The target is a YcfA family protein: MTKKLPRITASEIIKVLEQKGFKLARQSGSHKIYRNAKGLRVTVSFHSGKILHPKLLKSILNDADITVEELRKILKK

The starting antibody Fv, with heavy (HC) and light (LC) chains each numbered sequentially: VH: EVQLVESGGGLVQPGGSLRLSCAASGFDIINKLMHWVRQAPGKGLEWVGWIFGGDGDTDYADSVKGRFTISADTSKNTAYLQMNSLRAEDTAVYYCAREGRGLDYWGQGTLVTVSS VL: DIQMTQSPSSLSASVGDRVTITCRASQDISDFLAWYQQKPGKAPKLLIYSTSYLRSGVPSRFSGSGSGTDFTLTISSLQPEDFATYYCQQDRGNRFTFGQGTKVEIK

The predicted pose of the binder on its target:
């Protein structure tokens, strides 16, 4: 079975993306678009302090090619 | 499989209103920018606007601002284009498209004809 | 808004020719440029994103280059199925804009 999905904010997933080599490429309104050197592109809805909806977090992880286990490991550091 | 299906096109008189739908499958629109792009007969592509499914934030081309409204219902995984105060120059095929790495998936389009 | 100007508006070429289409932005868009192919009666298809990355399934004869304001789509050896209209599009700003299109006809 899949590991439990952490309950984290947009700020927290953005830090994870940055550790995985993503950089902010474009910001439109409340959403930010991140890209890495492989051309992967991830959109994050930024609302300060708000816990991401599980579907949003899963979508971000899939687009970034980050597993839940990798996420949990990064967050424990 | 990612699919987008537009519906709601048809014939409408100038000044009238019409609502288009874009039903998405194979992904959730909640974390995607969804776009409307139109193409008048024999003409090029014109961007109409976008919505971010997760928070409802929108932006529009100047040519439609104030007359068109984009909305989304994430529970139905569907985006909408409400078109009011329609003019002859709004006659076009209307596409919805998903923003991923570029506009990577498009629907088949739905024709809107504005004519007396 | 950022204006996108394509050149040429149309061209005719033979199978096997190298075809070059250019796109100029009215201001710096870094590498936020995409190319689309559209055949008559069909929706556009994404070919290239972020200036130079081919979408999965796009033949390697297509390539993109440029940065800032000047961008190029190249078809290294034109095939009969490449008869289409090509559009550049910027996604740097909040509001997207397309070039006017380039119709490629096979001689």
């Amino acid at each position: 079975m899949t590991k439990k999905l952490p309950r984290i904010t947009a700020s927290e997933i953005i830090k994870v993306l940055e550790q995985k080599g993503f950089k902010l490429a474009r910001q439109s309104g409340s959403h930010k678009i991140y890209r890495n050197a492989k051309g992967l592109r991830v959109t994050v809805s930024f609302h300060s302090g708000k816990i991401l909806h599980p579907k949003l977090l899963k979508s971000i992880l899939n687009d970034a090619d980050i597993t839940v286990e990798e996420l949990r490991k990064i967050l424990k550091k | 499989e990612v699919q987008l299906v537009e519906s709601g096109g048809g014939l409408v008189q100038p000044g009238g209103s019409l609502r288009l739908s874009c039903a998405a499958s194979g992904f959730d629109i909640i974390n995607k920018l969804m776009h409307w792009v139109r193409q008048a007969p024999g003409k090029g592509l014109e961007w109409v606007g976008w919505i971010f499914g997760g928070d409802g934030d929108t932006d529009y081309a100047d040519s439609v601002k104030g007359r068109f409204t984009i909305s989304a219902d994430t529970s139905k995984n569907t985006a909408y284009l409400q078109m009011n105060s329609l003019r002859a120059e709004d006659t076009a095929v209307y596409y919805c498209a998903r923003e991923g790495r570029g506009l990577d998936y498009w629907g088949q389009g739905t024709l809107v004809t504005v004519s007396s | 808004d950022i204006q996108m100007t394509q050149s040429p508006s149309s061209l005719s070429a033979s199978v096997g020719d190298r075809v070059t289409i250019t796109c100029r932005a009215s201001q710096d868009i870094s590498d936020f440029l995409a190319w689309y192919q559209q055949k008559p009666g069909k929706a556009p298809k994404l070919l290239i994103y972020s200036t130079s990355y081919l979408r999965s399934g796009v033949p390697s004869r297509f390539s993109g280059s440029g940065s800032g304001t000047d961008f190029t789509l190249t078809i290294s050896s034109l095939q009969p199925e490449d008869f289409a209209t090509y559009y550049c599009q910027q996604d740097r700003g909040n509001r997207f804009t397309f070039g006017q299109g380039t119709k490629v006809e096979i001689k």

All structures and changes in binding described here come from prediction, not from experiment.

Q: What happens when HC K32R and LC D91E are made together?

A: Predicted affinity stays about level, so the starting design remains the reference. Both swaps preserve charge: HC R32 inherits the lysine's salt bridge with target D63, and LC E91 still pairs with target R41. A backbone hydrogen bond from LC 91 to target R26 disappears, at no evident net cost.

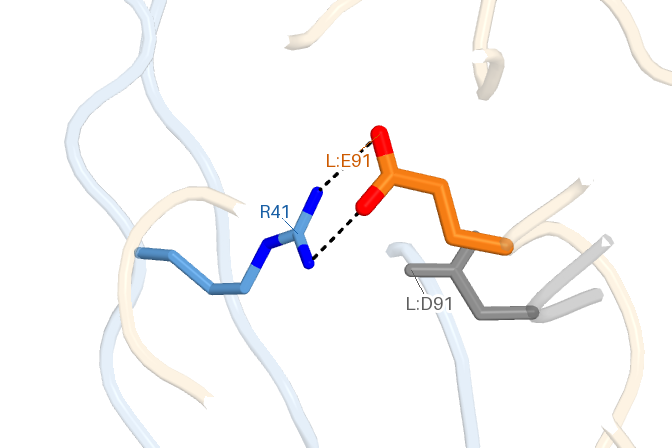
LC D91E beside target R41, with the old side chain gray, the new one orange and target residues blue. In every panel, a dashed line is a polar contact in that particular model; the text counts only contacts that most of the models share.

Q: How does a candidate with HC N31K and LC F32G fare?

A: It is predicted to bind far worse. In the reference, HC N31 rests against target L56 and S59, and the LC F32 ring lies on target A25 and R35. Glycine removes that ring, while lysine brings a long, charged chain to a helix surface. Either could be responsible, and the candidate cannot be placed reliably enough to read new contacts.

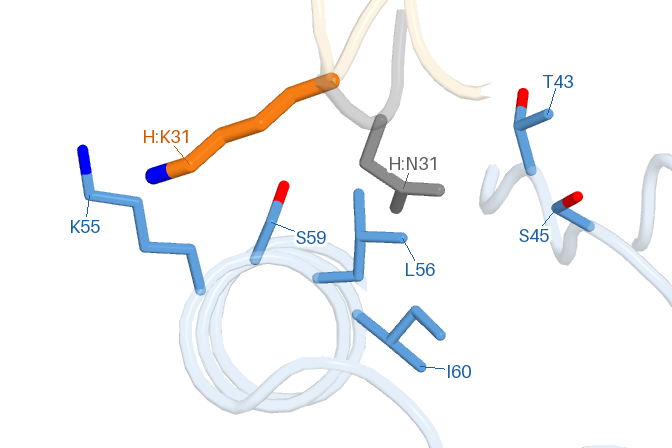
HC N31K among target T43, S45, K55, L56, S59 and I60.

Q: And HC F52A with LC Y49E?

A: This pair ranks worse. HC F52 covers target H31, T43 and S45, and LC Y49, a framework residue, sits against target G39. Losing aromatic surface at these sites is a plausible cause, but the modelled pose is too uncertain to show what the replacements do.

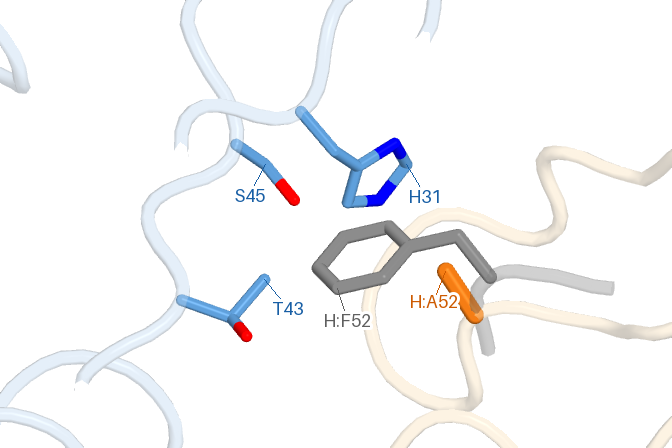
HC F52A near target H31, T43 and S45.

Q: What do HC L33F and G54Y do?

A: Predicted affinity rises sharply, and this candidate becomes the reference. HC L33 only grazed target R26 and I33, whereas F33 settles against target H31. HC G54 had no lasting contact, and Y54 reaches target H53 and L56.

The rings probably fill vacant space, though their shares of the gain cannot be separated. It comes even though HC W50 leaves target S28 and LC R92 loses its hydrogen bond to the backbone of target A25.

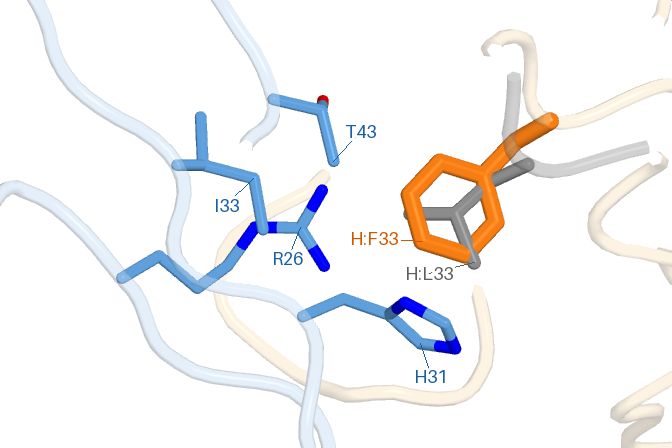
HC L33F with target R26, H31, I33 and T43.

Q: What if those positions change again, to give HC F33I and Y54H?

A: The swaps are expected to hurt. HC I33 merely brushes its neighbours, including target H31, where phenylalanine made firm contact. HC H54 keeps target L56 but trades H53 for S45. Among other shifts, HC W50 gains contacts and HC D55 loses a hydrogen bond to target H31. The larger rings appear to fit this surface better.

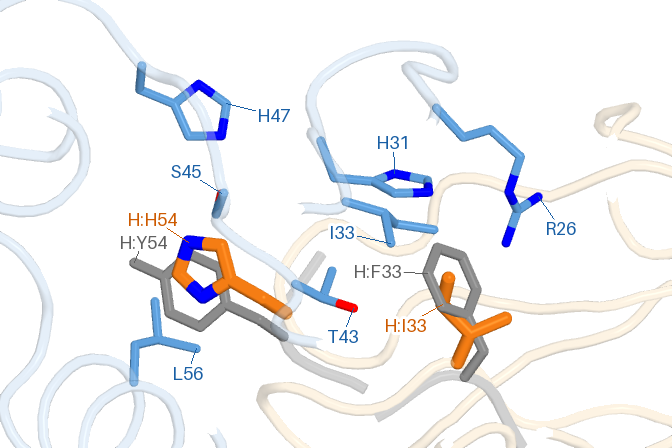
HC Y54H and F33I amid target R26, H31, I33, T43, S45, H47 and L56.

Q: How do LC D91R and F96L compare with the reference?

A: They are predicted to bind worse. LC R91 keeps the backbone hydrogen bond to target R26, but gives up the salt bridge to target R41 and puts a positive charge close to R26. LC L96 loses the faint touch that phenylalanine had with R26. Charge reversal beside the target's arginines is the likelier cause, although this pair does not isolate it.

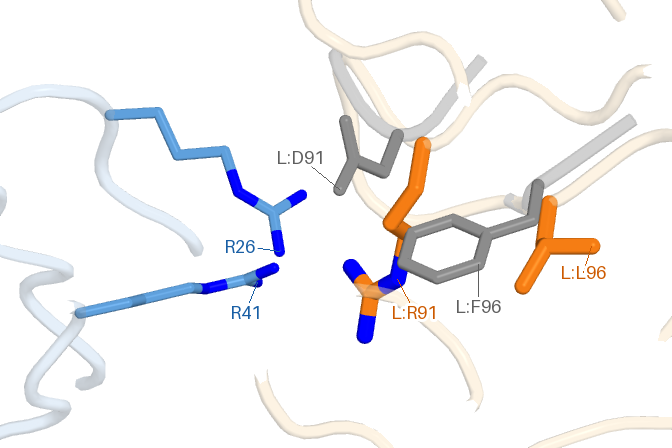
LC D91R and F96L beside target R26 and R41.

Q: What about LC D91E on its own?

A: Predicted affinity falls. The backbone bond to target R26 survives, but the salt bridge to target R41 does not, and LC Y49 and Y53 slip off target G39 and K38. Glutamate held that bridge in the first candidate, which had different HC residues. In the present setting, its extra length may misplace the charge.

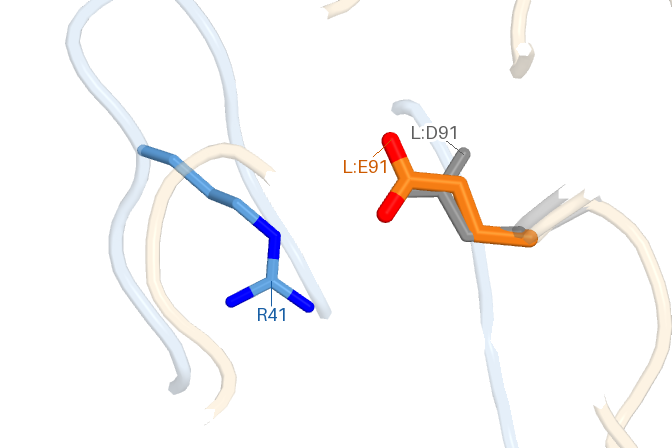
LC D91E next to target R41.

Q: Where does a candidate carrying HC N31L and R101N rank?

A: Far worse than the reference. HC N31 now hydrogen-bonds to the backbone of target T43, which a leucine side chain cannot do. HC L31 adds contact with target K55, but neighbouring HC I30 loses target K55 and L56. HC N101 also gives up the arginine's contact with target L40 and only skims G39 and R41. Either site may contribute to the drop.

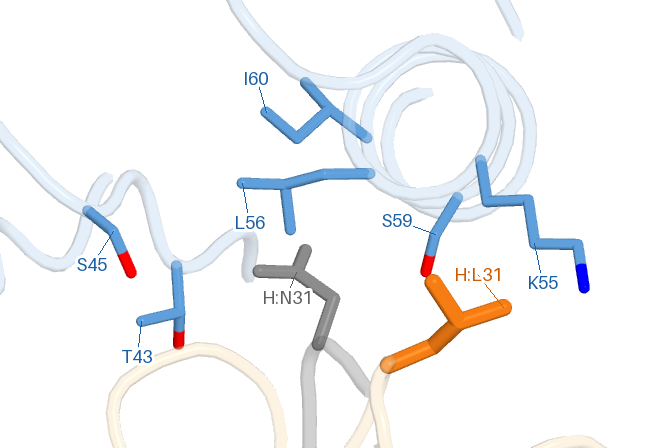
HC N31L surrounded by target T43, S45, K55, L56, S59 and I60.

Q: What is the effect of HC N31Y alone?

A: Predicted affinity falls steeply. Like leucine, tyrosine lies against target K55, L56 and S59 but loses the bond to the T43 backbone. HC I30 again loses its contacts, and the salt bridge from HC D28 to target K55 breaks. This suggests that a compact polar residue here anchors the loop while leaving room for its neighbours.

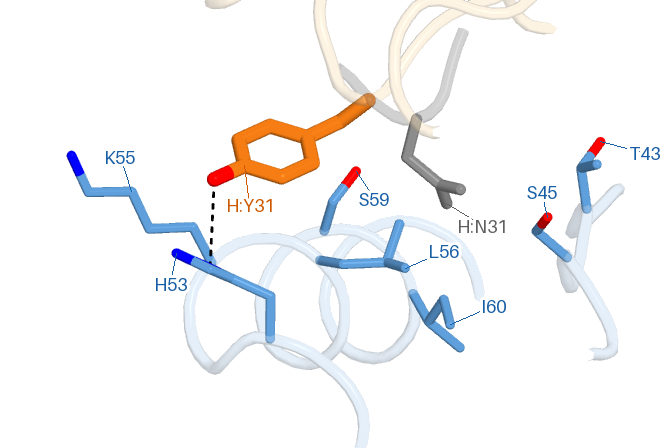
HC N31Y with target T43, S45, H53, K55, L56, S59 and I60.

Q: What comes of HC G100L?

A: It is predicted to bind better and becomes the reference. The glycine in CDR-H3 hardly met target R41, whereas leucine extends to lie against target D63. HC K32 also gains a hydrogen bond to target S59, and HC R101 gains contact with target R41. Leucine cannot pair with an aspartate's charge, so the benefit probably comes from filling space and settling nearby residues.

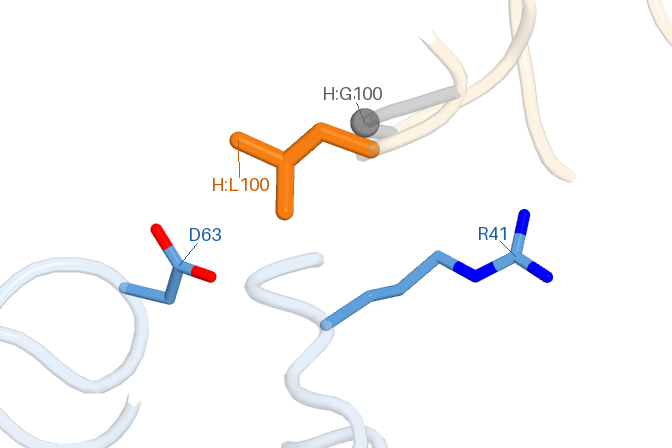
HC G100L with target R41 and D63.

Q: How does the design respond to HC F52Y and Y54A?

A: It ranks much worse. HC Y52 touches target H31 and T43 just as phenylalanine did, but HC A54 loses target H53 and scarcely reaches L56. HC N31 exchanges its bond to the target T43 backbone for bonds to S59 and D63. The missing ring at HC 54 is the more obvious suspect, though the added hydroxyl at HC 52 may also matter.

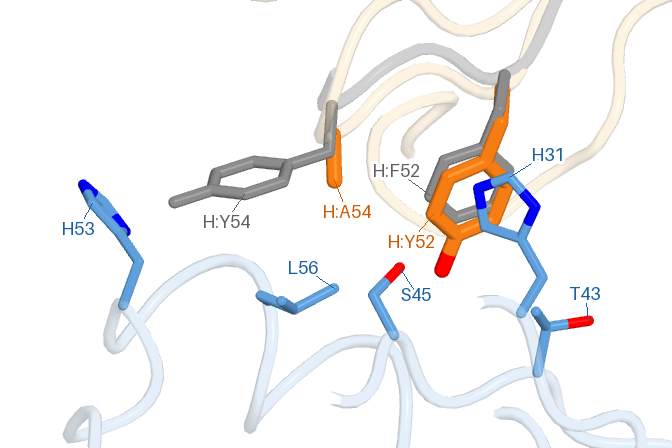
HC F52Y and Y54A near target H31, T43, S45, H53 and L56.

Q: What follows from HC F33Y together with R101G?

A: Predicted affinity drops. HC Y33 stays against target H31 and adds a hydrogen bond to it, but loses contact with target I33. HC G101 has no side chain to lay along target L40 and R41, and LC D91 loses its backbone bond to target R26. The new hydrogen bond apparently does not repay these losses.

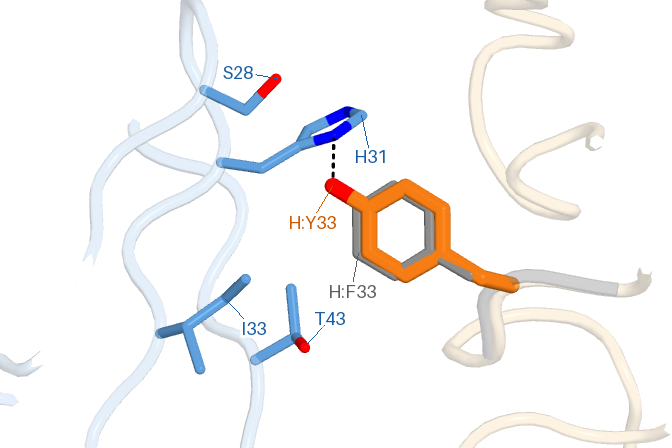
HC F33Y beside target S28, H31, I33 and T43.

Q: What does LC D91Y do?

A: It is expected to hurt badly. Tyrosine keeps the backbone bond to target R26 but has no charge to pair with target R41. HC E99 and L100 gain contacts with that arginine while HC R101 loses its own, suggesting that the bulky ring rearranges the site as well as removing the salt bridge.

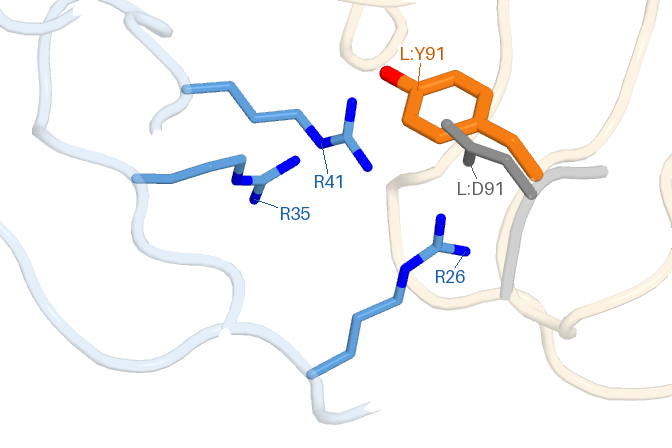
LC D91Y among target R26, R35 and R41.

Q: And LC D91N?

A: This candidate also ranks worse. Asparagine is close to aspartate in size but neutral, and it keeps only glancing contact with target R26 and R41. HC R101 loses target R41 and HC Y54 loses target H53. Taken with the glutamate result, this implies that the site needs both a negative charge and a short reach.

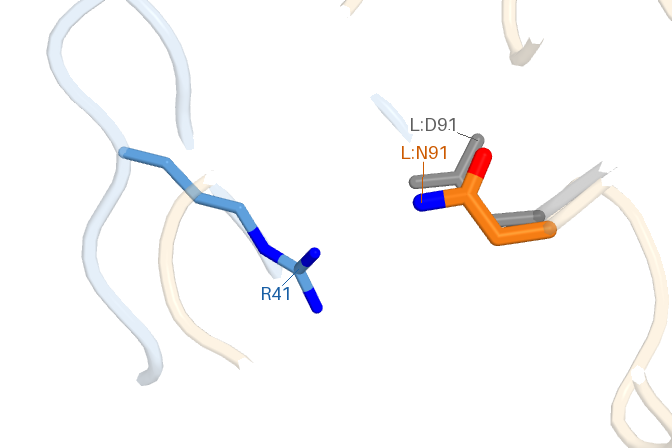
LC D91N beside target R41.

Q: How do LC D31Q and F96Y perform together?

A: The candidate is predicted to bind much worse. LC D31 formed a salt bridge with target R35, while Q31 makes no stable contact. LC D91 switches from target R41 to R35, perhaps drawn to the arginine left unpaired. LC Y96 gains a hydrogen bond and closer contact with target R26, but LC F32 loses that residue. Disrupted charge pairing may outweigh what the tyrosine adds.

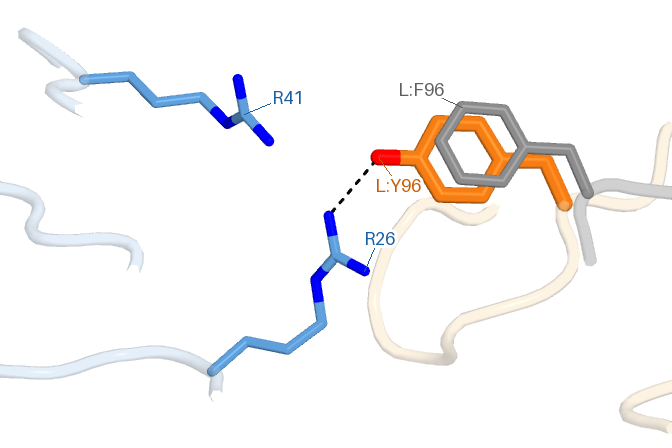
LC F96Y with target R26 and R41.

Q: What about HC L100D with LC Y53W?

A: Predicted affinity falls a long way. HC D100 makes a backbone hydrogen bond to target R41 but abandons target D63, whose like charge may repel it. LC Y53 hydrogen-bonded to the backbone of target A37 and lay against K38 and G39, and tryptophan retains only K38. Nearby, LC Y49 loses target G39 and HC R101 loses target L40, so both swaps are plausible causes.

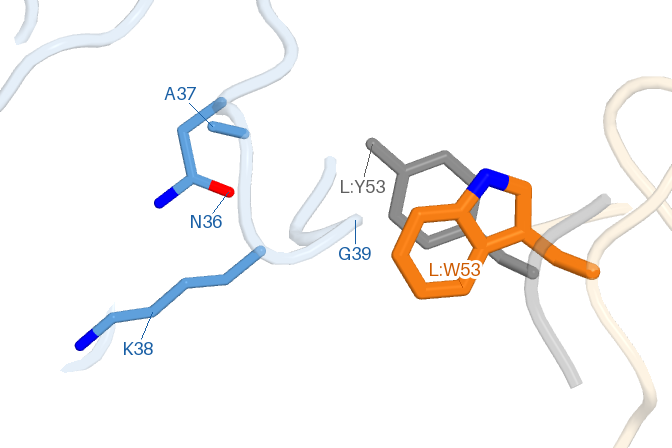
LC Y53W by target N36, A37, K38 and G39.

Q: What is the result of LC F32W and G93S?

A: The pair is expected to help, and it becomes the reference. LC W32 keeps the phenylalanine's contacts with target A25, R26 and R35 and extends to R41. A broad, electron-rich indole generally suits arginine side chains. LC S93 forms a backbone hydrogen bond to target R26, which glycine only brushed, perhaps because serine steadies the loop. Neither swap is tested alone.

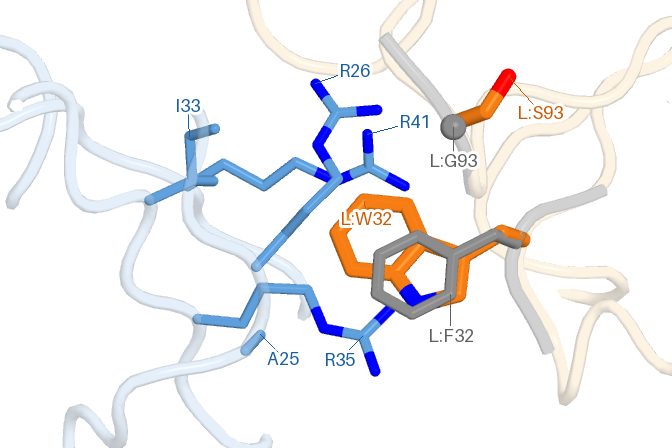
LC F32W and G93S amid target A25, R26, I33, R35 and R41.

Q: What happens with LC R92E?

A: It ranks worse. Arginine and glutamate alike make only marginal contact with target R26, so the contacts do not explain the result. Adding an acid near an arginine-rich patch is no guarantee of a predicted gain.

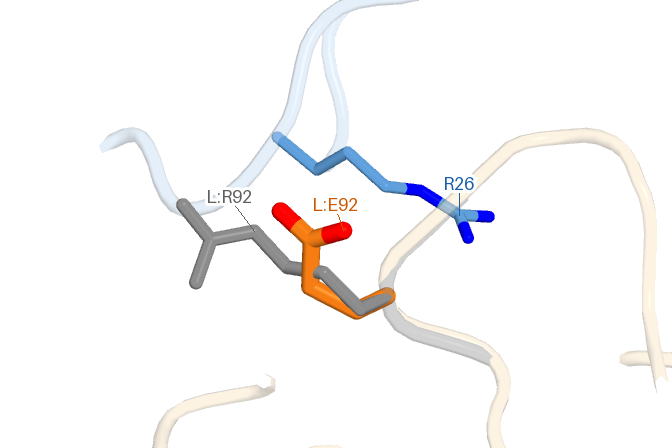
LC R92E near target R26.

Q: Which design ranks best overall?

A: The one carrying HC L33F, G54Y and G100L with LC F32W and G93S. It is predicted to bind far better than the start, with a confidently modelled interface.

Its sequence is: VH: EVQLVESGGGLVQPGGSLRLSCAASGFDIINKFMHWVRQAPGKGLEWVGWIFGYDGDTDYADSVKGRFTISADTSKNTAYLQMNSLRAEDTAVYYCARELRGLDYWGQGTLVTVSS VL: DIQMTQSPSSLSASVGDRVTITCRASQDISDWLAWYQQKPGKAPKLLIYSTSYLRSGVPSRFSGSGSGTDFTLTISSLQPEDFATYYCQQDRSNRFTFGQGTKVEIK

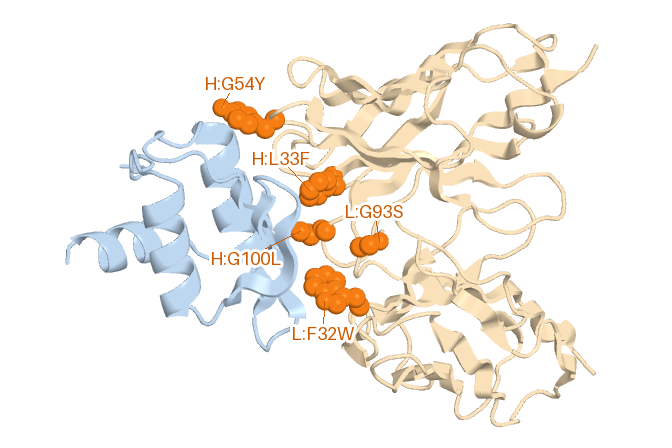
The whole final complex, with the target pale blue, the binder pale orange and side chains that differ from the start as orange spheres.

Q: What does this target want from a binder?

A: Around target R26, R35 and R41, the predictions favor well-placed acids and a broad ring. LC D91 pairs with R41, LC D31 with R35 and HC E99 with R26, while LC W32 lies across the patch and the LC S93 backbone bonds to R26. The best-supported preference is aspartate at LC 91.

Elsewhere they favor filled space: phenylalanines at HC 33 and 52 against target H31, tyrosine at HC 54 against target H53 and L56, and leucine at HC 100 against target D63. HC N31 supplies a compact link to the target T43 backbone, flanked by salt bridges from HC D28 to target K55 and HC K32 to target D63. LC Y49, LC Y53 and HC R101 cover the target stretch from A37 to R41.

The predictions disfavor bulk at HC 31, a neutral or positive residue at LC 91 and glutamate at LC 92. Shrinking the interface rings, shortening HC R101, neutralizing LC D31 or putting an acid at HC 100 also looks unwise, although that evidence comes from paired swaps.